How does a small protein grip a surface where greasy side chains lie among charges and exposed backbone? It has to cover the nonpolar patches while compensating polar groups for the water they lose. That is the problem posed by our target, a restriction endonuclease type IV Mrr domain-containing protein from Nostocales.

Here is the target: MMLVGQLRQYGFQAKTEVKFNGGYADIYTNWQGNTIIEIKKYLTRKTIYEAFGQLNLYSRGGDYKLVIAGFNPSDPNEQESSLRIASIVEQDGRVQVLFIDANSSY

And here is our starting minibinder, 72 residues long: QDFARRVSPDDVSPDERPIVVAINVVMLRKAKEEGDLSIDFLHQHKHFFRFLNSKLAEELLREIEELLEELQ

Here is the predicted structure of the unmutated complex.
């Protein structure tokens, strides 16, 4: 609920922990159309698989944009494998993977 | 070479700012609920909020500064 109030200042609505098929989505928003977002602390090969599976269950029977978001992993090997898997799941035209990377500036 | 989007504080467009903020808020909440906060994690979040010119960003930065004081 706090997130909904904070985002209305930007002219859109978002809800957290919203019930869908098979579980609760981290964010449901109308930002650029009906969008379901699954968030992991770090995006690894395993957590991207998990998020993709979750989003496919949540989105069954509807038209949604699907977002997988989280921080880059610190392990270079995990980072390489996560980027590879991310590009594969993005071949599903509904899916976008966002690697949150705070290290580039400071 | 079709790589997933990297989102950095220097690279967030005005259209993307609200959703990036929402993602960071949820990440912070999940880490707080799991007892999994660190000084590095909080500083990474600060970088994303510094470049947002909004009242929401100011509130988030204030919350992060409070959490940092608690961890010291």
């Amino acid at each position: 609920m706090m997130l909904v109030g904070q985002l209305r200042q930007y002219g859109f609505q978002a809800k957290t922990e919203v019930k869908f098929n098979g579980g609760y989505a981290d964010i449901y928003t109308n930002w650029q159309g009906n969008t379901i977002i699954e968030i992991k602390k770090y995006l690894t090969r395993k957590t991207i698989y998990e998020a993709f599976g979750q989003l496919n269950l949540y989105s069954r029977g509807g038209d949604y944009k699907l977002v997988i978001a989280g921080f880059n992993p610190s392990d270079p090997n995990e980072q390489e494998s996560s980027l590879r898997i991310a590009s594969i799941v993005e071949q599903d035209g509904r899916v976008q993977v966002l690697f949150i990377d705070a290290n580039s500036s400071y | 070479q079709d790589f997933a989007r990297r989102v950095s504080p220097d690279d967030v467009s005005p259209d993307e700012r609200p959703i990036v903020v929402a993602i960071n808020v949820v990440m912070l909440r999940k880490a707080k609920e799991e007892g999994d906060l660190s000084i590095d994690f909080l500083h990474q979040h600060k970088h994303f909020f510094r470049f947002l010119n909004s009242k929401l960003a100011e509130e988030l930065l204030r919350e992060i500064e409070e959490l940092l004081e608690e961890l010291q």

Every structure and outcome we discuss comes from computation, not measurement. Each design mutates the best binder so far, and we compare the two.

## Design 1: positions 23 and 29

We begin in the binder's first helix, with isoleucine 23 to threonine and arginine 29 to tyrosine. The isoleucine rests against target Ile39, Ala69 and Ile100; the arginine hydrogen-bonds to target Thr16.

Computed binding goes down, and no reliable placement emerges. Threonine may be too polar for that patch, but either mutation could be responsible.

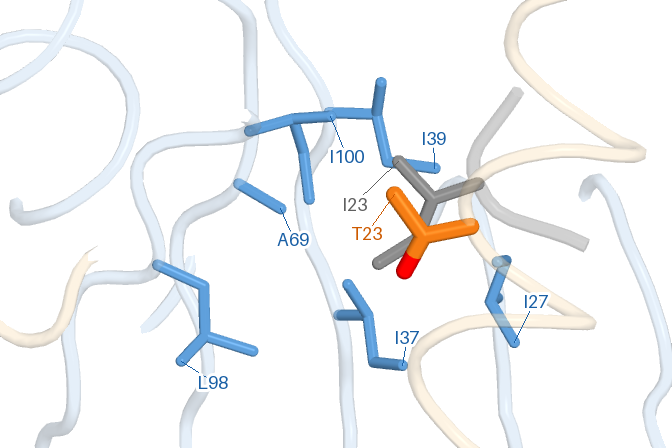
Isoleucine 23 (gray, old) to threonine (orange, new), with target residues including Ile39, Ala69 and Ile100 in blue. The close-ups each come from a single predicted structure, whose polar contacts are dashed; the text follows the consensus of the predictions, so the two can differ.

## Design 2: positions 44 and 48

In the second helix, we take glutamine 44 to tryptophan and phenylalanine 48 to arginine. The glutamine touches target Phe71 and Ala102, the phenylalanine target Ile100 and Asp101.

The pair is predicted to destabilize the complex, leaving its geometry uncertain. Charge beside target Ile100 may be costly, though so may tryptophan's bulk.

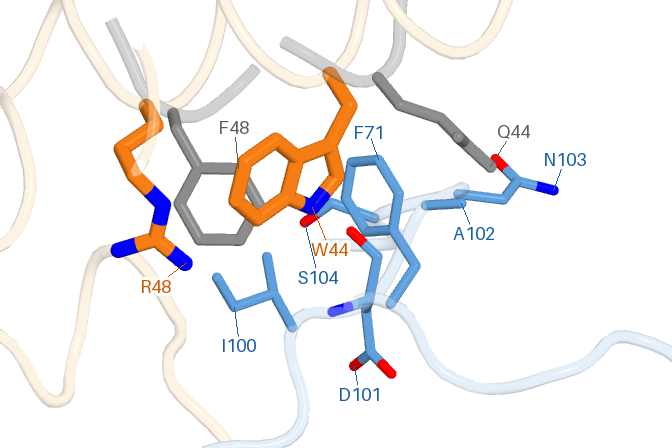
Glutamine 44 to tryptophan and phenylalanine 48 to arginine, near target Phe71, Ile100 and Ala102.

## Design 3: position 25

Next comes valine 25 to arginine, where the first helix meets target Leu3.

This is a better predicted binder, so we keep it. Arginine finds no lasting partner, but binder Lys30 gains a salt bridge to target Glu38, and packing shifts elsewhere. The benefit may be indirect.

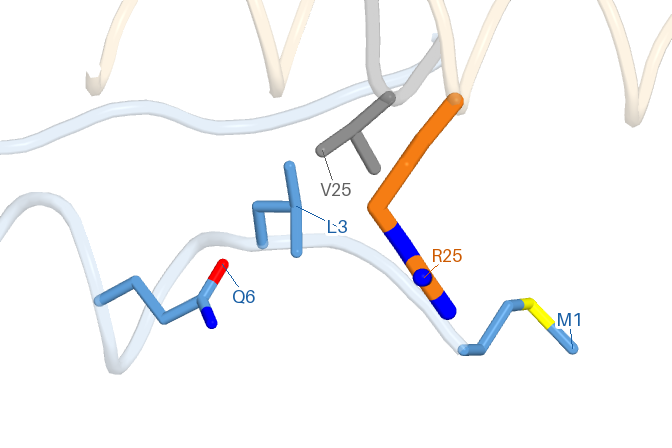
Valine 25 to arginine, with target Met1, Leu3 and Gln6.

## Design 4: position 7

Now take valine 7 to tyrosine, in the binder's opening loop. Valine leans on target Leu98, while its backbone hydrogen-bonds to the backbone of target Phe99 and Asp101.

Computed binding drops sharply. Those contacts survive, but the binder loses packing elsewhere, on target Trp31 and Ala102. Perhaps the large ring shifts its seating.

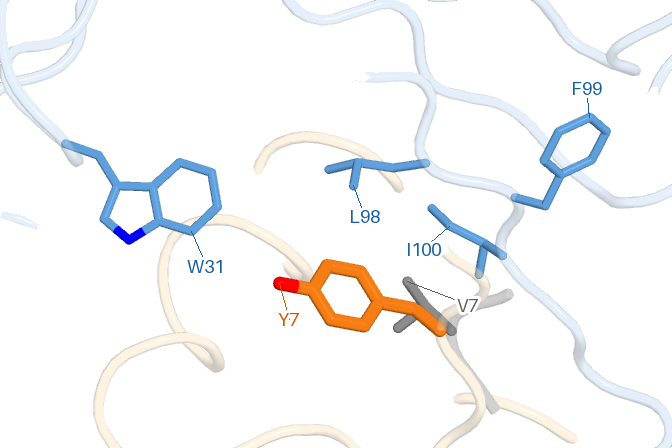
Valine 7 to tyrosine, beside target Trp31, Leu98 and Phe99.

## Design 5: positions 8 and 47

We combine serine 8 to threonine with histidine 47 to lysine. The loop serine grazes target Asp101; the histidine, in the second helix, hydrogen-bonds to target Ser104.

Together they are predicted to stabilize the complex, and both carry forward. Lysine lies against target Ala102 and hydrogen-bonds to Asn103, while threonine only brushes the same target loop. Lysine's reach may help, but we cannot divide the credit.

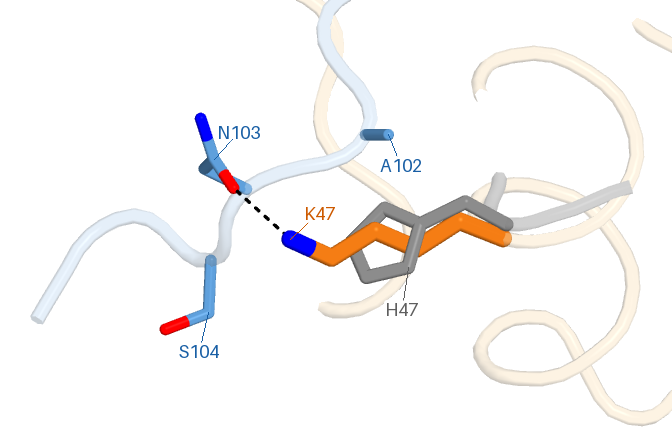
Histidine 47 to lysine, with target Ala102, Asn103 and Ser104.

## Design 6: position 40

What about aspartate 40 to serine? This second-helix residue makes only glancing contact with target Tyr42.

We get a poorer predicted binder. Serine has no persistent target contact, and losing so faint a touch explains little.

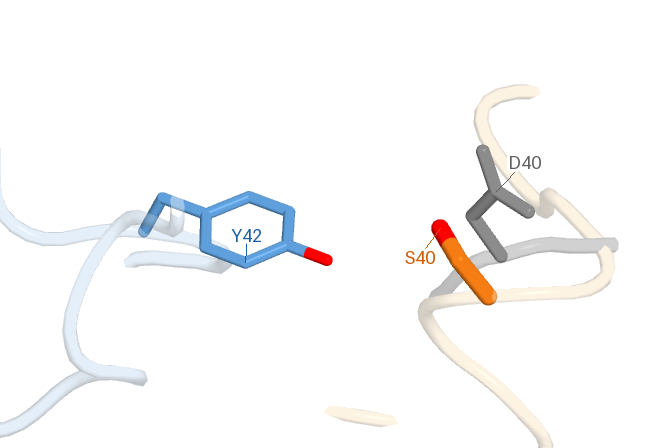
Aspartate 40 to serine, near target Tyr42.

## Design 7: position 40

At that same glancing contact with target Tyr42, we try aspartate 40 to tryptophan.

Computed binding falls, although the ring settles against target Tyr42 and Ser74. Since small and large replacements both lose, aspartate's charge may matter, perhaps by steadying the helix's beginning.

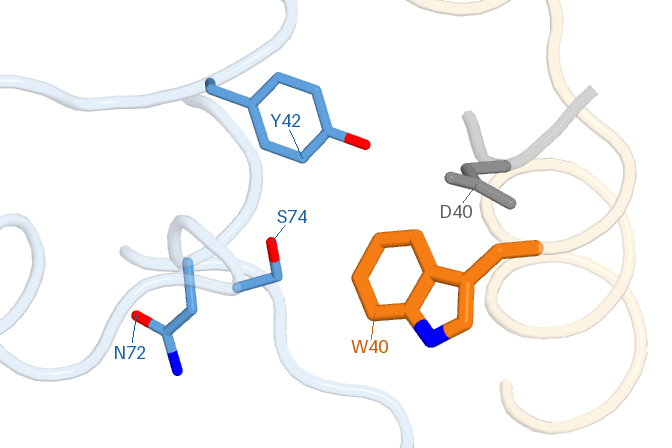
Aspartate 40 to tryptophan, with target Tyr42, Asn72 and Ser74.

## Design 8: position 7

We return to the loop residue that touches target Leu98 and pairs with the target's backbone, changing valine 7 to glutamate.

This is predicted to destabilize the complex greatly, and the binder cannot be placed with confidence. A carboxylate probably sits badly against leucine's hydrocarbon.

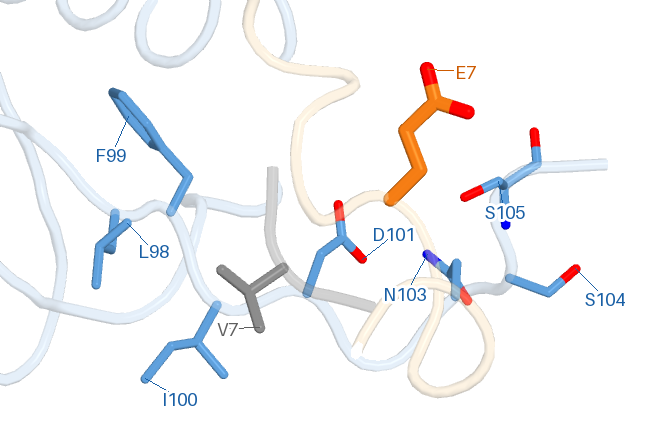
Valine 7 to glutamate, overlaid on the earlier design's pose, near target Leu98, Phe99 and Asp101.

## Design 9: position 23

Consider isoleucine 23 to phenylalanine. In the best design so far, isoleucine nestles among target Ile37, Ile39 and Ala69.

The result is a far poorer predicted binder. The ring additionally reaches target Ile27, Leu98 and Ile100, but other binder residues lose contacts with target Leu7, Glu90 and Asp101. It may wedge the partners apart.

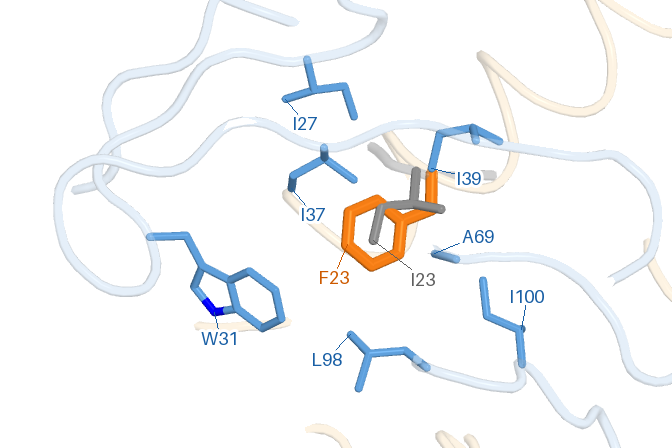
Isoleucine 23 to phenylalanine, among target Ile27, Ile37, Ile39, Ala69 and Leu98.

## Design 10: position 5

Here we change arginine 5 to threonine. This loop residue touches target Leu98 and makes backbone hydrogen bonds with target Val97 and Phe99.

Computed binding goes down steeply. Threonine preserves those interactions, and although binder Arg6 stops packing against target Asp101, the contacts don't explain so large a loss.

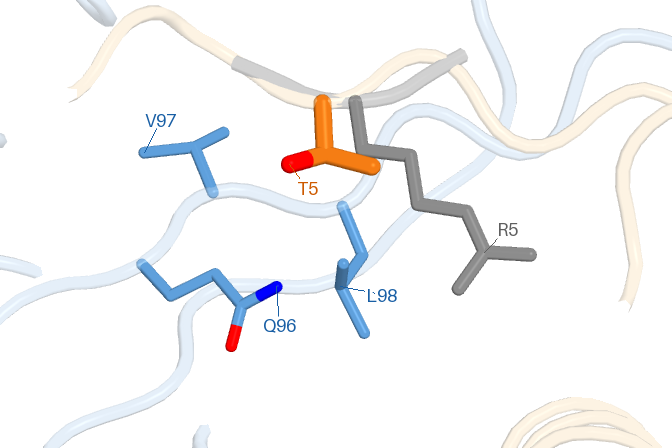
Arginine 5 to threonine, alongside target Gln96, Val97 and Leu98.

## Design 11: position 56

Moving to the third helix, we try leucine 56 to arginine. The leucine rests on target Tyr10.

Strong destabilization is predicted. Arginine holds no steady contact with the target, suggesting that a useful hydrophobic interaction goes unreplaced.

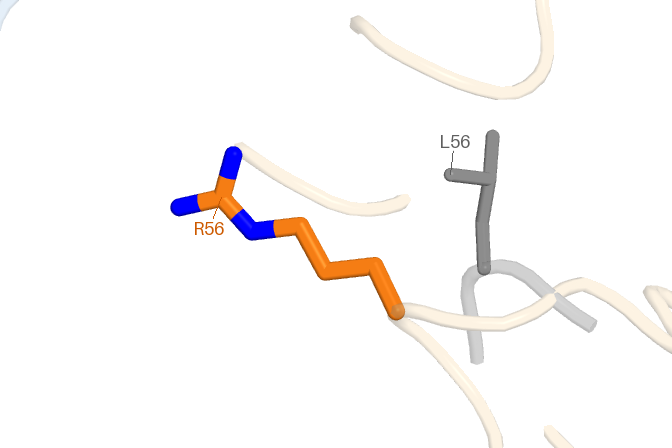
Leucine 56 to arginine, with the old binder overlaid on the new pose and no target residue near enough to draw.

## Design 12: position 7

Now we try valine 7 to threonine, again beside target Leu98 and the backbone of target Phe99 and Asp101.

Computed binding declines. Threonine retains those contacts, but binder Arg5 lets go of target Val97 and Leu98. With tyrosine and glutamate also losing, this position seems to need something both compact and nonpolar.

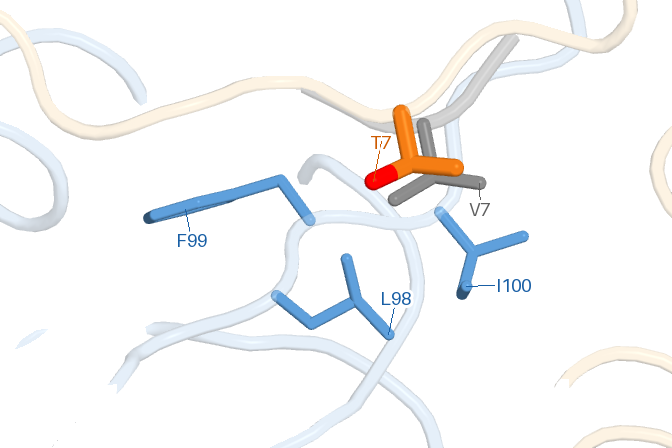
Valine 7 to threonine, with target Leu98, Phe99 and Ile100.

## Design 13: positions 21 and 25

In the first helix, we pair valine 21 to alanine with arginine 25 to leucine. The valine has no regular target partner; the arginine skims target Gln6.

This is a much poorer predicted binder. Leucine meets target Leu3, while packing on target Asp26 and Tyr42 is lost elsewhere. Removing arginine may contribute, but we cannot separate the mutations.

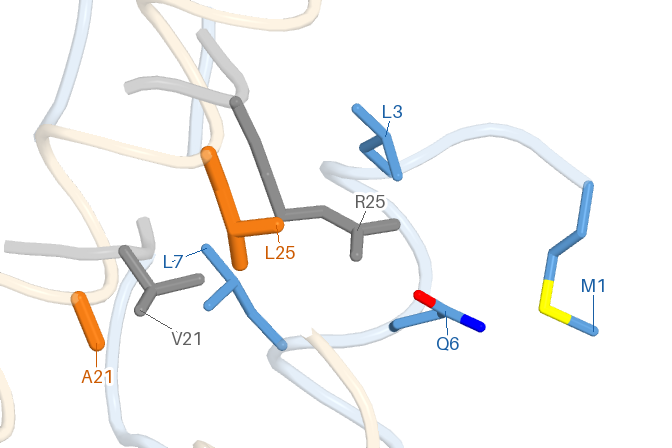
Valine 21 to alanine and arginine 25 to leucine, near target Leu3, Gln6 and Leu7.

## Design 14: position 25

Suppose we change only arginine 25 to tyrosine, at that light contact with target Gln6.

Computed binding goes down. Tyrosine covers target Met1 and Leu3, while binder Ala22 loses target Leu7. Valine, leucine and tyrosine all reach target Leu3, yet their designs trail those with arginine, so a charged, flexible residue may suit this spot.

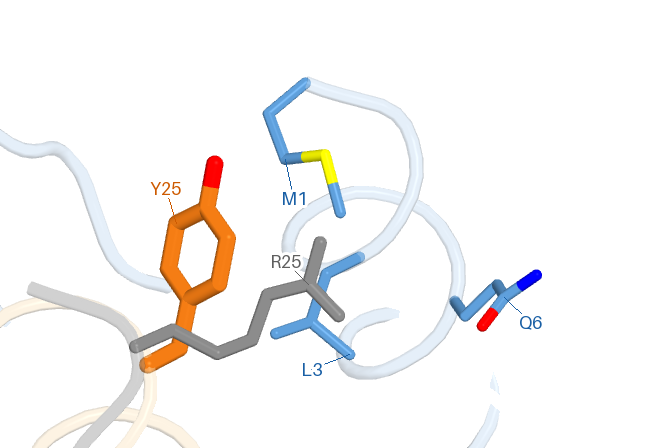
Arginine 25 to tyrosine, beside target Met1, Leu3 and Gln6.

## Design 15: positions 38 and 45

Next are serine 38 to threonine and histidine 45 to alanine. The loop serine brushes target Lys41; the second-helix histidine lies against target Phe71.

The combination is predicted to destabilize the complex. Both contacts persist. Alanine may cover the aromatic ring less well, though threonine could also contribute.

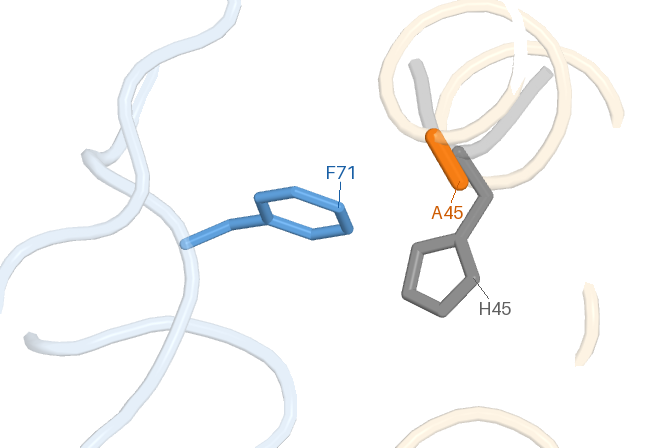
Histidine 45 to alanine, with target Phe71.

## Design 16: position 21

We try valine 21 to phenylalanine, at a first-helix position without sustained target contact.

It makes a poorer predicted binder. The ring finds no partner either, and binder Arg29 gains contact with target Glu17, leaving the loss unexplained.

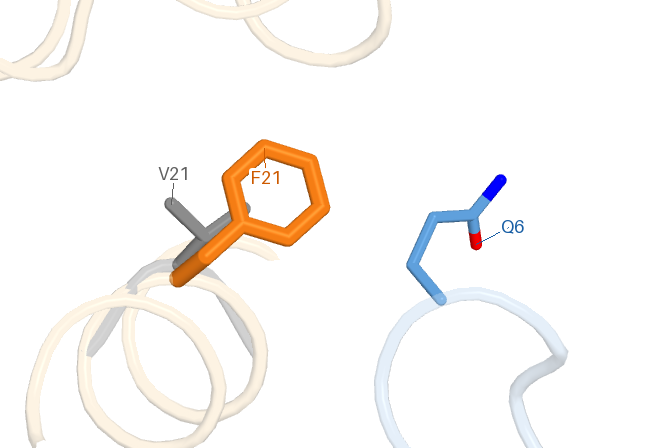
Valine 21 to phenylalanine, near target Gln6.

## Design 17: position 6

In the opening loop, we change arginine 6 to threonine. Arginine lies against target Asp101, forms a salt bridge with it, and hydrogen-bonds to target Asn103's backbone.

Computed binding goes up, and we keep the mutation. Threonine fits against target Phe99 and Asp101. Binder Thr8 and Pro9 settle onto target Asp101 and Tyr106 respectively, while binder Lys47 loses its earlier partners. A snugger loop may outweigh the lost salt bridge.

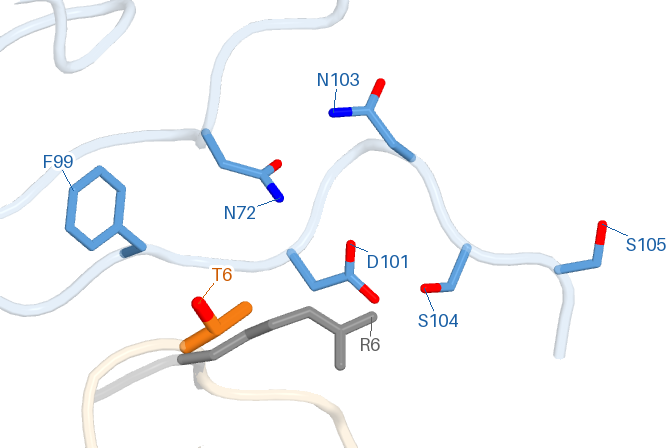
Arginine 6 to threonine, with target Phe99, Asp101 and Asn103.

## What this target asks of a binder

The best design overall carries arginine 6 to threonine, serine 8 to threonine, valine 25 to arginine and histidine 47 to lysine. It is a far better predicted binder than the start, with a confidently modelled interface.

Its sequence is: QDFARTVTPDDVSPDERPIVVAINRVMLRKAKEEGDLSIDFLHQHKKFFRFLNSKLAEELLREIEELLEELQ

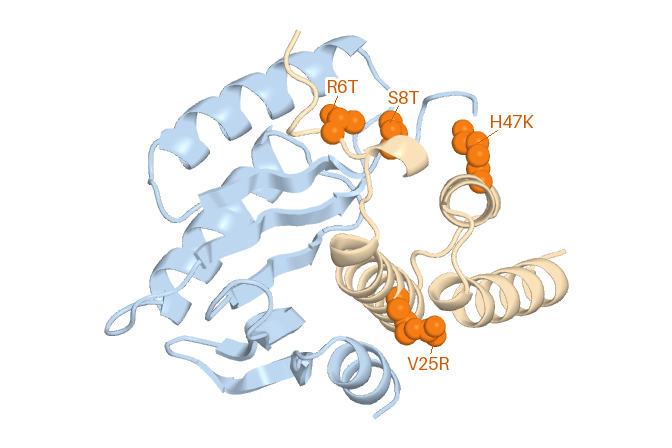
The final complex, target pale blue and binder pale orange, with side chains changed from the start as orange spheres.

The predictions favor a binder loop that pairs with the backbone of target Phe99 and Asp101, with Arg5 retained and compact, nonpolar Val7 between threonines. They favor aliphatic side chains at binder positions 19, 23, 26 and 27, over the patch around target Ile37 and Ile39. Binder Phe41 and His45 cover target Phe71, binder Phe48 meets target Ile100, and binder Leu56 meets target Tyr10.

Around these, the predictions favor charge: binder Lys30 pairs with target Asp26 and Glu38, and binder Asp36 with target Lys41, while binder Arg25, Asp40 and Lys47 are worth retaining. They argue against rings or polar groups at binder positions 7 and 23, against arginine in place of Leu56, and against assuming that a side chain helps simply because it touches more of the target.